# Swaps in a nanobody against an N-acetyltransferase domain-containing protein

The target is an N-acetyltransferase domain-containing protein: MGLPHNDGVTWTIQPEPRTSPDAVAAVRAYLRETAGRYWGRPATEQEVDAVLAEEPDDELVPPRGRFLLARDAREHTVAGCAAVLLADATTAELRRVWVAPHARRRGLGARLVGAAEEAALAMGARAVRLDTRRDLVEARRLYERLGYTPVEPFNDSPYAHHWLGKPLRPKLDRIPEQAPPRE

The starting nanobody, numbered sequentially along its chain: QVQLQESGGGLVQPGSSLRLSCAASGFDIGENAMHWVRQAPGKGPEWVSIISGNGGDTNYATSVKGRFSISRDNPSKTLYLQMNSLRPEDSAVYYCAREDKPPPSRRLRRILGYRGQGTQVTVSS

A model of the two together, with the target as the first chain:
């Protein structure tokens, strides 16, 4: 529809099978970074393999889940990913939000979260929630800018320090009080 | 041989404090995050607290946050859980557990891989 704000960089964000080579590579990059922060040193490839064996992401498939991949439109290089999964009939959980270092500070994180929110709406969710670690400050600041606010803890994960949520509202369902809803 | 031995449990009244200890042997405790986990009769295991290898980062289950404090003394290979303002629902066998090498997981399976025999805490009038 409209032109991108950054004429020098254009991305596509599309559903991707979690098992594709590009999706696997993106999730490996995400894990190297987040696990490396946890250990305070670069993660080894064996450590990343162990994480993938423990967290296979089987649920990130239709109809209850979606995995999204961002690519540079010209070179088709992977620029980031995001995932979303229904936690129940009305609430989705945001996971695996990552932007490659070369693509950062250009609005891609916000676009990925927005695309994940749209996917959550399409799956029937009316709210999105997430948890995050204390040391992942860049991601937390992104969520705050996008209107996520603290919610009651919804799990006792040892690695969660912040629980955030955001109500979602379909724009096409915003009907004046006198008009009947469609569908 | 990797061994963990919990101690310091007992029978106390509500509102009391207890300090649990966990003595580790057979490994360098400073290289591992350590956990406390508890199990009440007829219930599944419940995660209580984590402390990083160097002691700089901690976290707690919502049911105990503000009342319990985890700490470690790596030279003496000892992990502690200070439990204040104890409630009857805190009654359980408490276990310390070594986090295995794998990266953080949302599942308790890896946390419970290496644990001691536990120490009983009973809070009742």

The structures and binding effects described here, however plausible, are computed rather than measured.

## Variant 1: D57E, R109Y, R110T

Modeling suggests that D57E, R109Y and R110T greatly loosen binding relative to the starting nanobody, our first template. In the template, CDR2 residue D57 forms a salt bridge with target R134, and CDR3 residue R110 forms one with target E54, while R109 has no stable partner. The variant cannot be placed reliably. Losing the charge opposite E54 is a plausible cost, but the swaps cannot be separated.

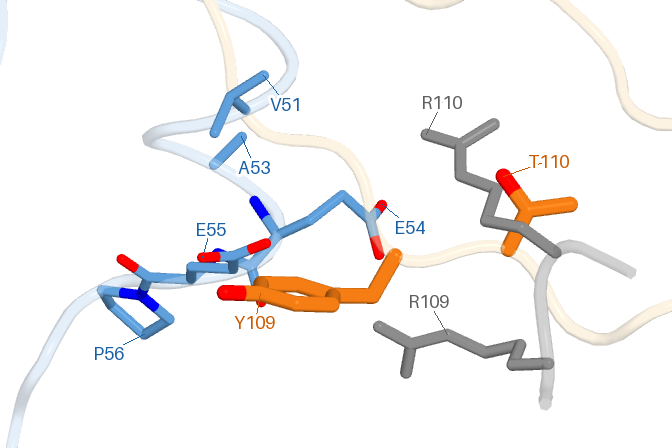
R110T and R109Y overlaid on the template's pose near target E54 and E55, with old side chains gray, new ones orange and target residues blue. In every panel, a dashed line is a polar contact in that particular model; the discussion ignores those that don't recur across predictions.

## Variant 2: P103I, P104F

The predicted effect of P103I with P104F on binding is strongly unfavorable. In the template's CDR3, P103 rests against target A35, W39 and V51, and P104 against target Y159. No convincing binding mode emerges once both are replaced. Proline restricts the backbone, so this combination may change the loop's shape.

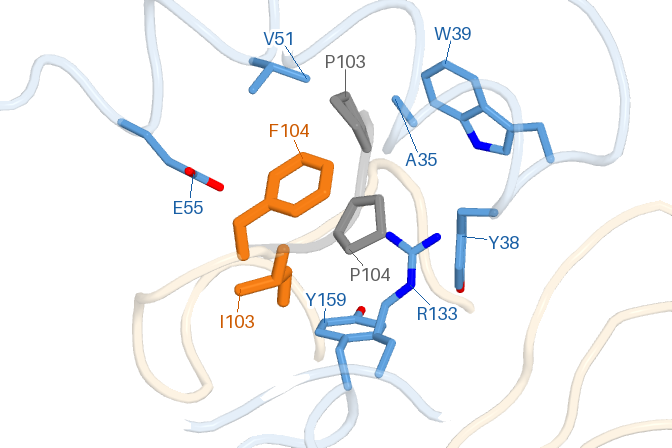
P103I and P104F overlaid on the template's pose, among target A35, W39, V51 and Y159.

## Variant 3: P102L, P104N

Consider P102L with P104N, a pair expected to make binding much worse. Binder P102 only grazes target W39, whereas P104 lies against target Y159. Asparagine may be too polar for that spot, but the complex is too uncertain to show what either new side chain does.

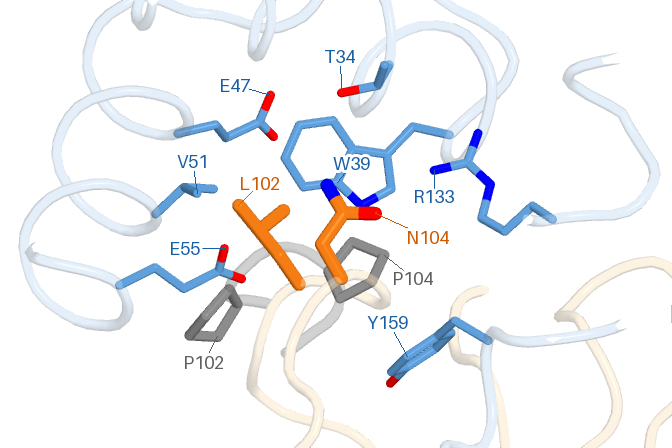
P102L and P104N overlaid on the template's pose, near target W39, V51 and Y159.

## Variant 4: P104F, R110K

Against the template, P104F with R110K is computed to bind more weakly. Lysine preserves the packing and salt bridge with target E54, and binder K101 now pairs with that glutamate too. Position 104 trades target Y159 for V51, and binder E99 loses its hydrogen bond to target Y38. The added salt bridge apparently does not make up for the losses at these tyrosines.

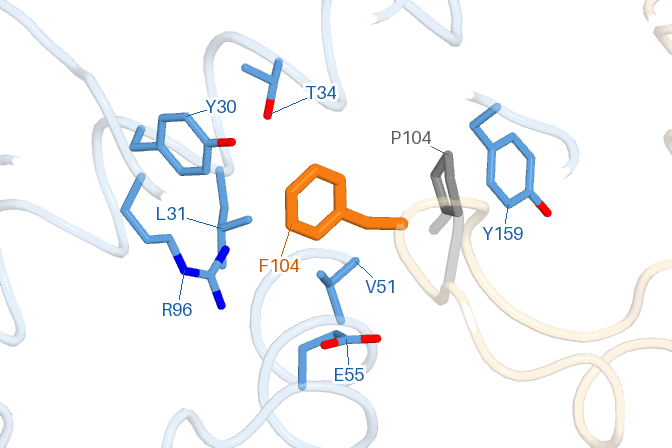
P104F among target T34, V51 and Y159.

## Variant 5: S52K, P102A, P104F

With S52K, P102A and P104F, the nanobody is predicted to be a better binder than the template. In CDR2, S52 has no lasting contact, but the longer K52 lies against target Y38 and hydrogen-bonds to its backbone. In CDR3, A102 settles against target Y38 and Y159, where proline only brushed W39. F104 again meets target V51, and binder I50 loses target Y159.

Since P104F also appears in poorer variants, its companions probably matter, though neither is isolated. All three swaps pass into the new template.

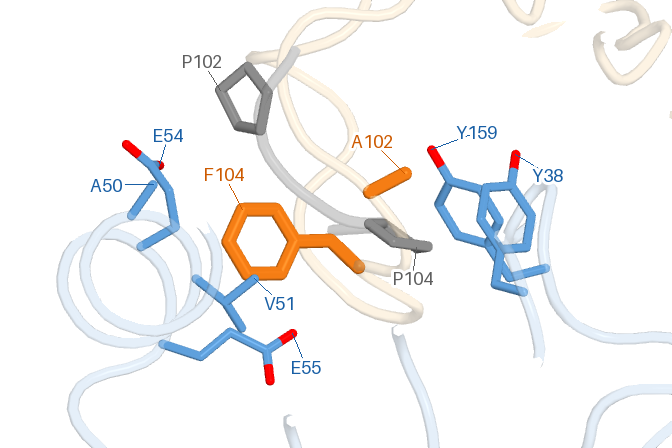
P104F and P102A beside target Y38, V51 and Y159.

## Variant 6: N59D, F104M, R107N

The model suggests that N59D, F104M and R107N loosen binding sharply. In the template, CDR2 residue N59 hydrogen-bonds to the backbone of target P158 and A160 and leans on H161. Binder F104 contacts target V51, and R107 skims target E55. The variant has no dependable placement. Aspartate lacks asparagine's side-chain hydrogen-bond donor, which could undo the backbone pairing, though the other swaps may contribute.

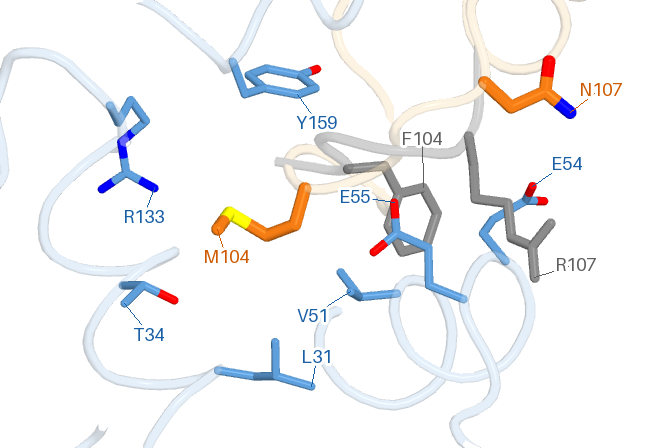
F104M and R107N near target V51, E54 and E55.

## Variant 7: S105T, R106D

For S105T with R106D in CDR3, the computed effect on binding is unfavorable. T105 improves on serine's glancing contacts by packing against target E55 and hydrogen-bonding to it. However, the salt bridge from binder R106 to target E93 disappears, as does its backbone hydrogen bond to E55. D106 instead touches target S157 and puts a negative charge near E55, while binder N59 loses target H161. The charge reversal probably outweighs threonine's gain, even though arginine itself sits near the positive target R95.

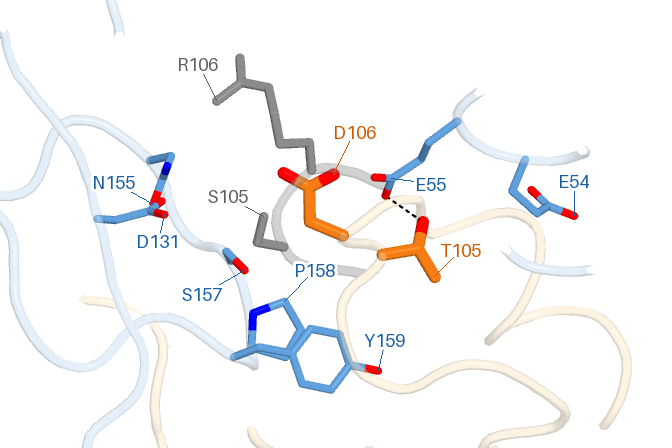
R106D and S105T near target E55, D131 and S157.

## Variant 8: E99W, K101L, R110N

Take E99W, K101L and R110N, which together are predicted to worsen binding greatly. In the template's CDR3, E99 hydrogen-bonds to target Y38 and Y159, K101 touches target A50, and R110 pairs with target E54. The variant finds no clear orientation. Tryptophan cannot accept hydrogen bonds as a carboxylate does, and asparagine cannot form a salt bridge, so several polar anchors probably go at once.

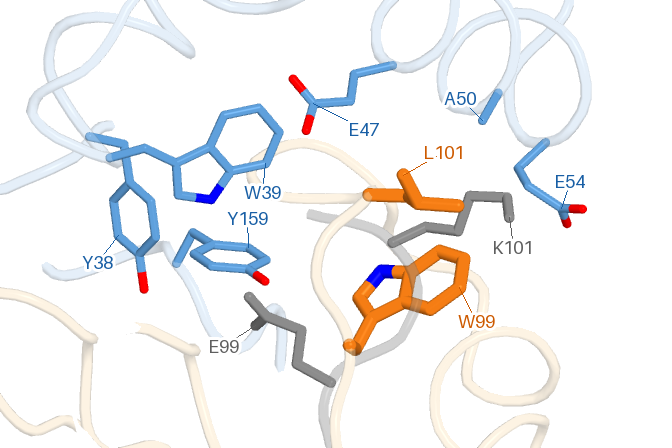
K101L and E99W near target Y38, A50 and Y159.

## Variant 9: H35L, T58S, K101H

H35L, T58S and K101H versus the template: weaker predicted binding. CDR1 residue H35 sits against target P158, which leucine scarcely reaches. Binder position 58 stays marginal, and position 101 shifts from target A50 to E54. In the framework, T62 loses a backbone hydrogen bond to target D156 as W47 gains a hydrogen bond there, and binder A102 picks up target W39. Amid these trades, poorer cover of P158 is a reasonable suspect.

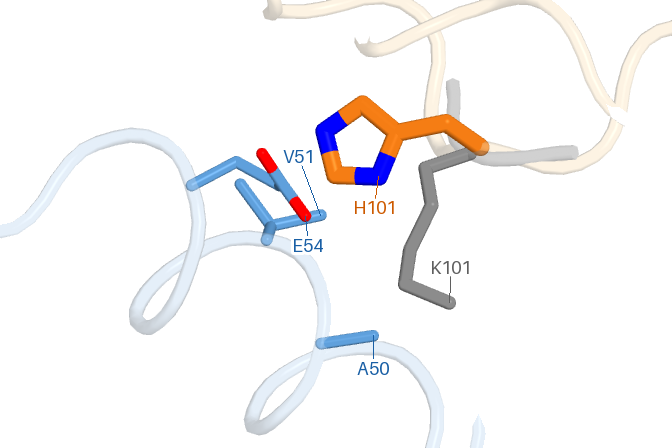
K101H beside target A50, V51 and E54.

## Variant 10: P103I, G113D

P103I and G113D in CDR3 are expected to give a better binder than the template. P103 contacts target A35, Y38 and Y159, whereas I103 nestles among Y38, W39 and Y159, aromatic surroundings that suit a branched hydrophobic side chain. Binder F104 also gains target Y38 and R133, and K101 reaches target E47.

Position 113 has no persistent contact before or after, so isoleucine is the likelier contributor, though unproven. P103I was also in variant 2, which suggests that its value depends on the surrounding residues. Both swaps join the template.

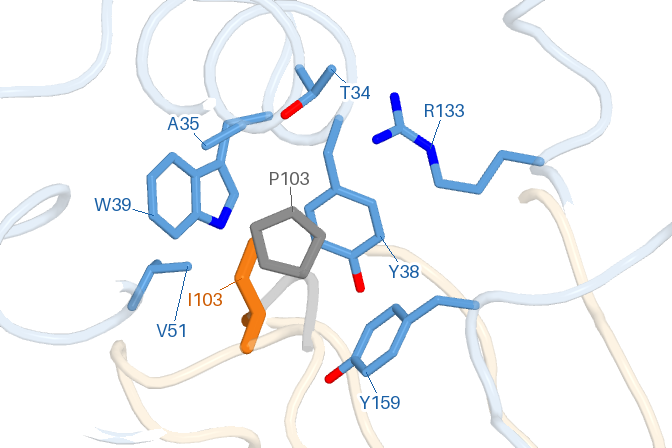
P103I among target A35, Y38, W39 and Y159.

## Variant 11: K52Y, T58D, A102F

Modeling indicates that K52Y, T58D and A102F make binding far looser. The template's K52 hydrogen-bonds to the backbone of target Y38, T58 lightly brushes target R134 and H161, and A102 now sits against target A50. Added aromatic rings may crowd the interface, but without a trustworthy complex that remains a guess.

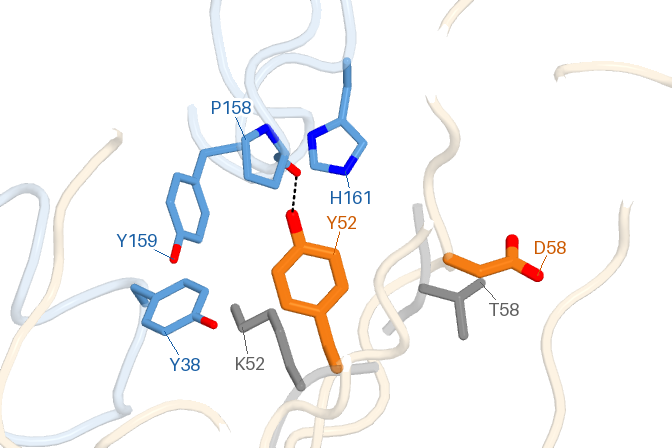
K52Y and T58D near target Y38, P158 and H161.

## Variant 12: K101P, I111L

K101P with I111L has a strongly unfavorable predicted effect on binding. In CDR3, K101 lies against target E47, which proline only grazes. I111 covers target P158 and Y159, while L111 holds neither. The losses spread: framework W47 and A61 leave target S157 and D156, respectively, and binder F104 leaves target T34. A proline-imposed change in the loop's path could explain that reach, though leucine may share the cost.

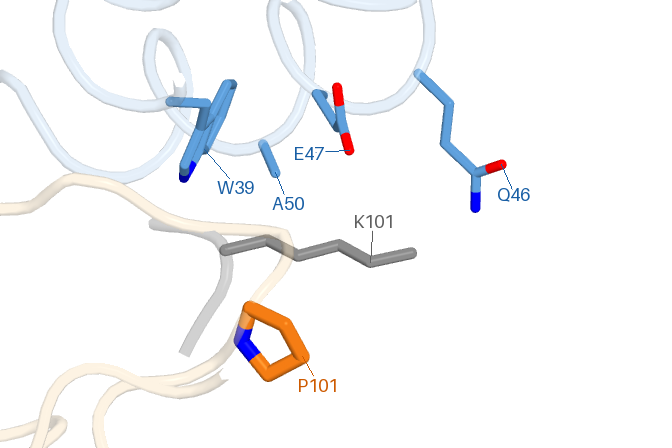
K101P near target W39, E47 and A50.

## Variant 13: L108I, I111L

Consider L108I with I111L, a pair computed to worsen binding. Binder position 108 has no stable target contact either way, and L111 again lets go of target P158 and Y159. Binder I103 loses target Y38 and W39, and A102 loses target A50, although S105 gains target E55. Merely moving side-chain branch points seems enough to reseat CDR3.

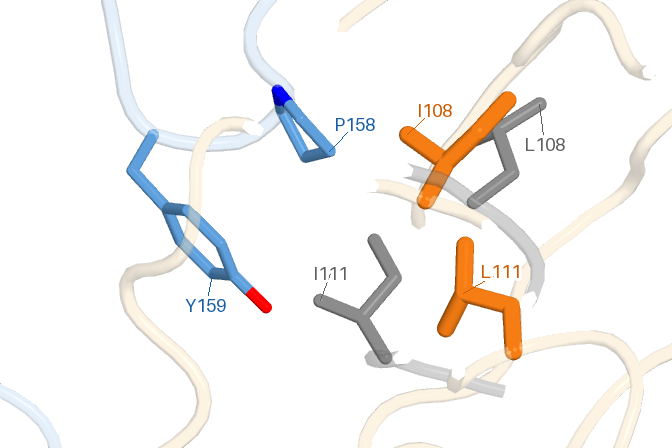
I111L and L108I with target P158 and Y159.

## Variant 14: D28T, G55T

Compared with the template, D28T with G55T gives weaker modeled binding. Neither position, in CDR1 and CDR2 respectively, engages the target steadily before or after. The only new contact is binder R106 against target R95, and the contacts do not explain the decline.

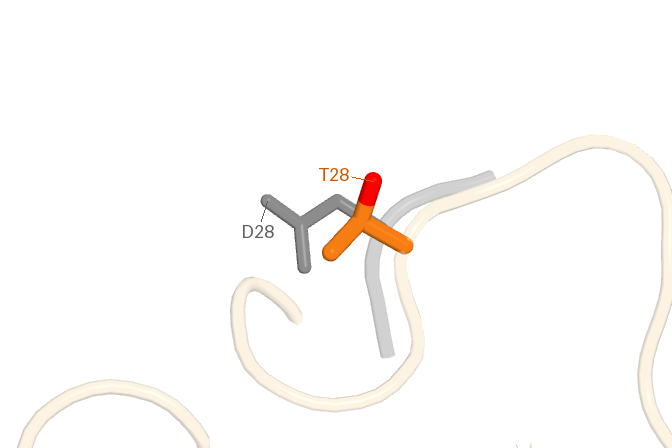
D28T, with no target residue close enough to be drawn.

## Variant 15: D100S, I111L

With D100S and I111L, the nanobody is predicted to bind better than the template. CDR3 position 100 has no regular target partner as either residue, and binder A102 loses target A50. This time, however, L111 keeps isoleucine's packing against target P158 and Y159, unlike in variants 12 and 13. Removing the aspartate may help the loop accommodate leucine, or reduce repulsion from an acidic surface, but no new contact accounts for the gain. Both swaps are carried forward.

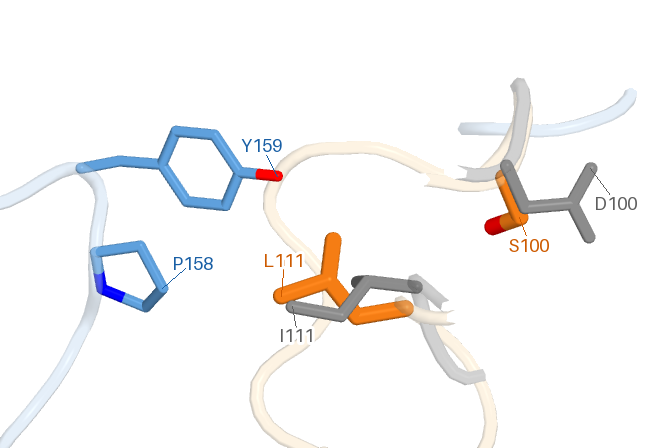
I111L and D100S with target P158 and Y159.

## Variant 16: I103P, F104P, R107Y

The modeled complex suggests that I103P, F104P and R107Y loosen binding greatly. Proline at 103 gives up target Y38 and Y159 for E47 and V51. Proline at 104 keeps target A35, Y38 and Y159 but lacks phenylalanine's reach to T34, V51 and R133. Y107 rests on target E55, replacing arginine's salt bridge to E54. Lost packing and lost charge pairing may both contribute.

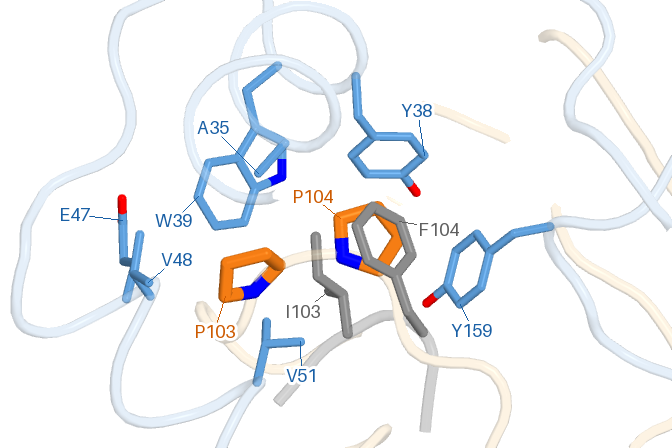
F104P and I103P among target A35, Y38, W39, V51 and Y159.

## The final design

The best design is variant 15, which carries S52K, D100S, P102A, P103I, P104F, I111L and G113D. It is predicted to bind far better than the starting nanobody, and its interface is modeled with confidence.

Its sequence: QVQLQESGGGLVQPGSSLRLSCAASGFDIGENAMHWVRQAPGKGPEWVSIIKGNGGDTNYATSVKGRFSISRDNPSKTLYLQMNSLRPEDSAVYYCARESKAIFSRRLRRLLDYRGQGTQVTVSS

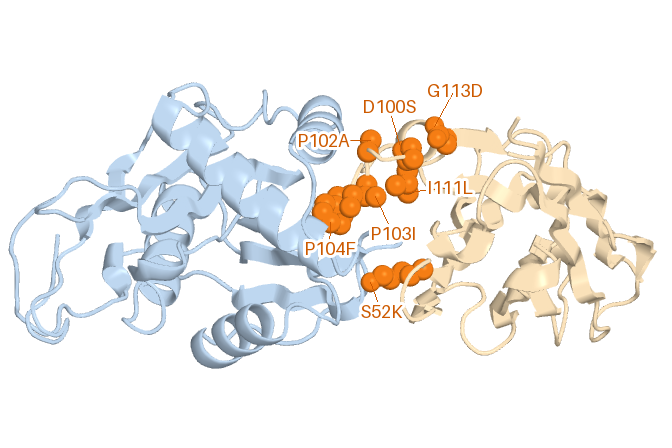
The whole final complex, with the target pale blue, the binder pale orange and side chains that differ from the start as orange spheres.

## What this target wants

The predictions favor hydrophobic packing around target Y38, W39, V51 and Y159, supplied by binder I103 and F104 next to a small A102. Binder E99 adds a hydrogen-bond acceptor for both tyrosines, and K52 a long donor for the Y38 backbone. Around target P158, they favor cover from binder H35, W47, I50 and an aliphatic residue at 111, with the N59 amide holding the target's backbone.

The acidic part of the site appears to prefer positive partners: binder R106 for target E93, and R107 and R110 for target E54.

The models disfavor combinations that remove or reverse those charges, replace N59 or E99, or put bulky residues at 102 or proline at 101. Every swap here comes with others, so these preferences are inferences. P103I, P104F and I111L each appear in both better and worse variants, and are best judged together with the rest of CDR3.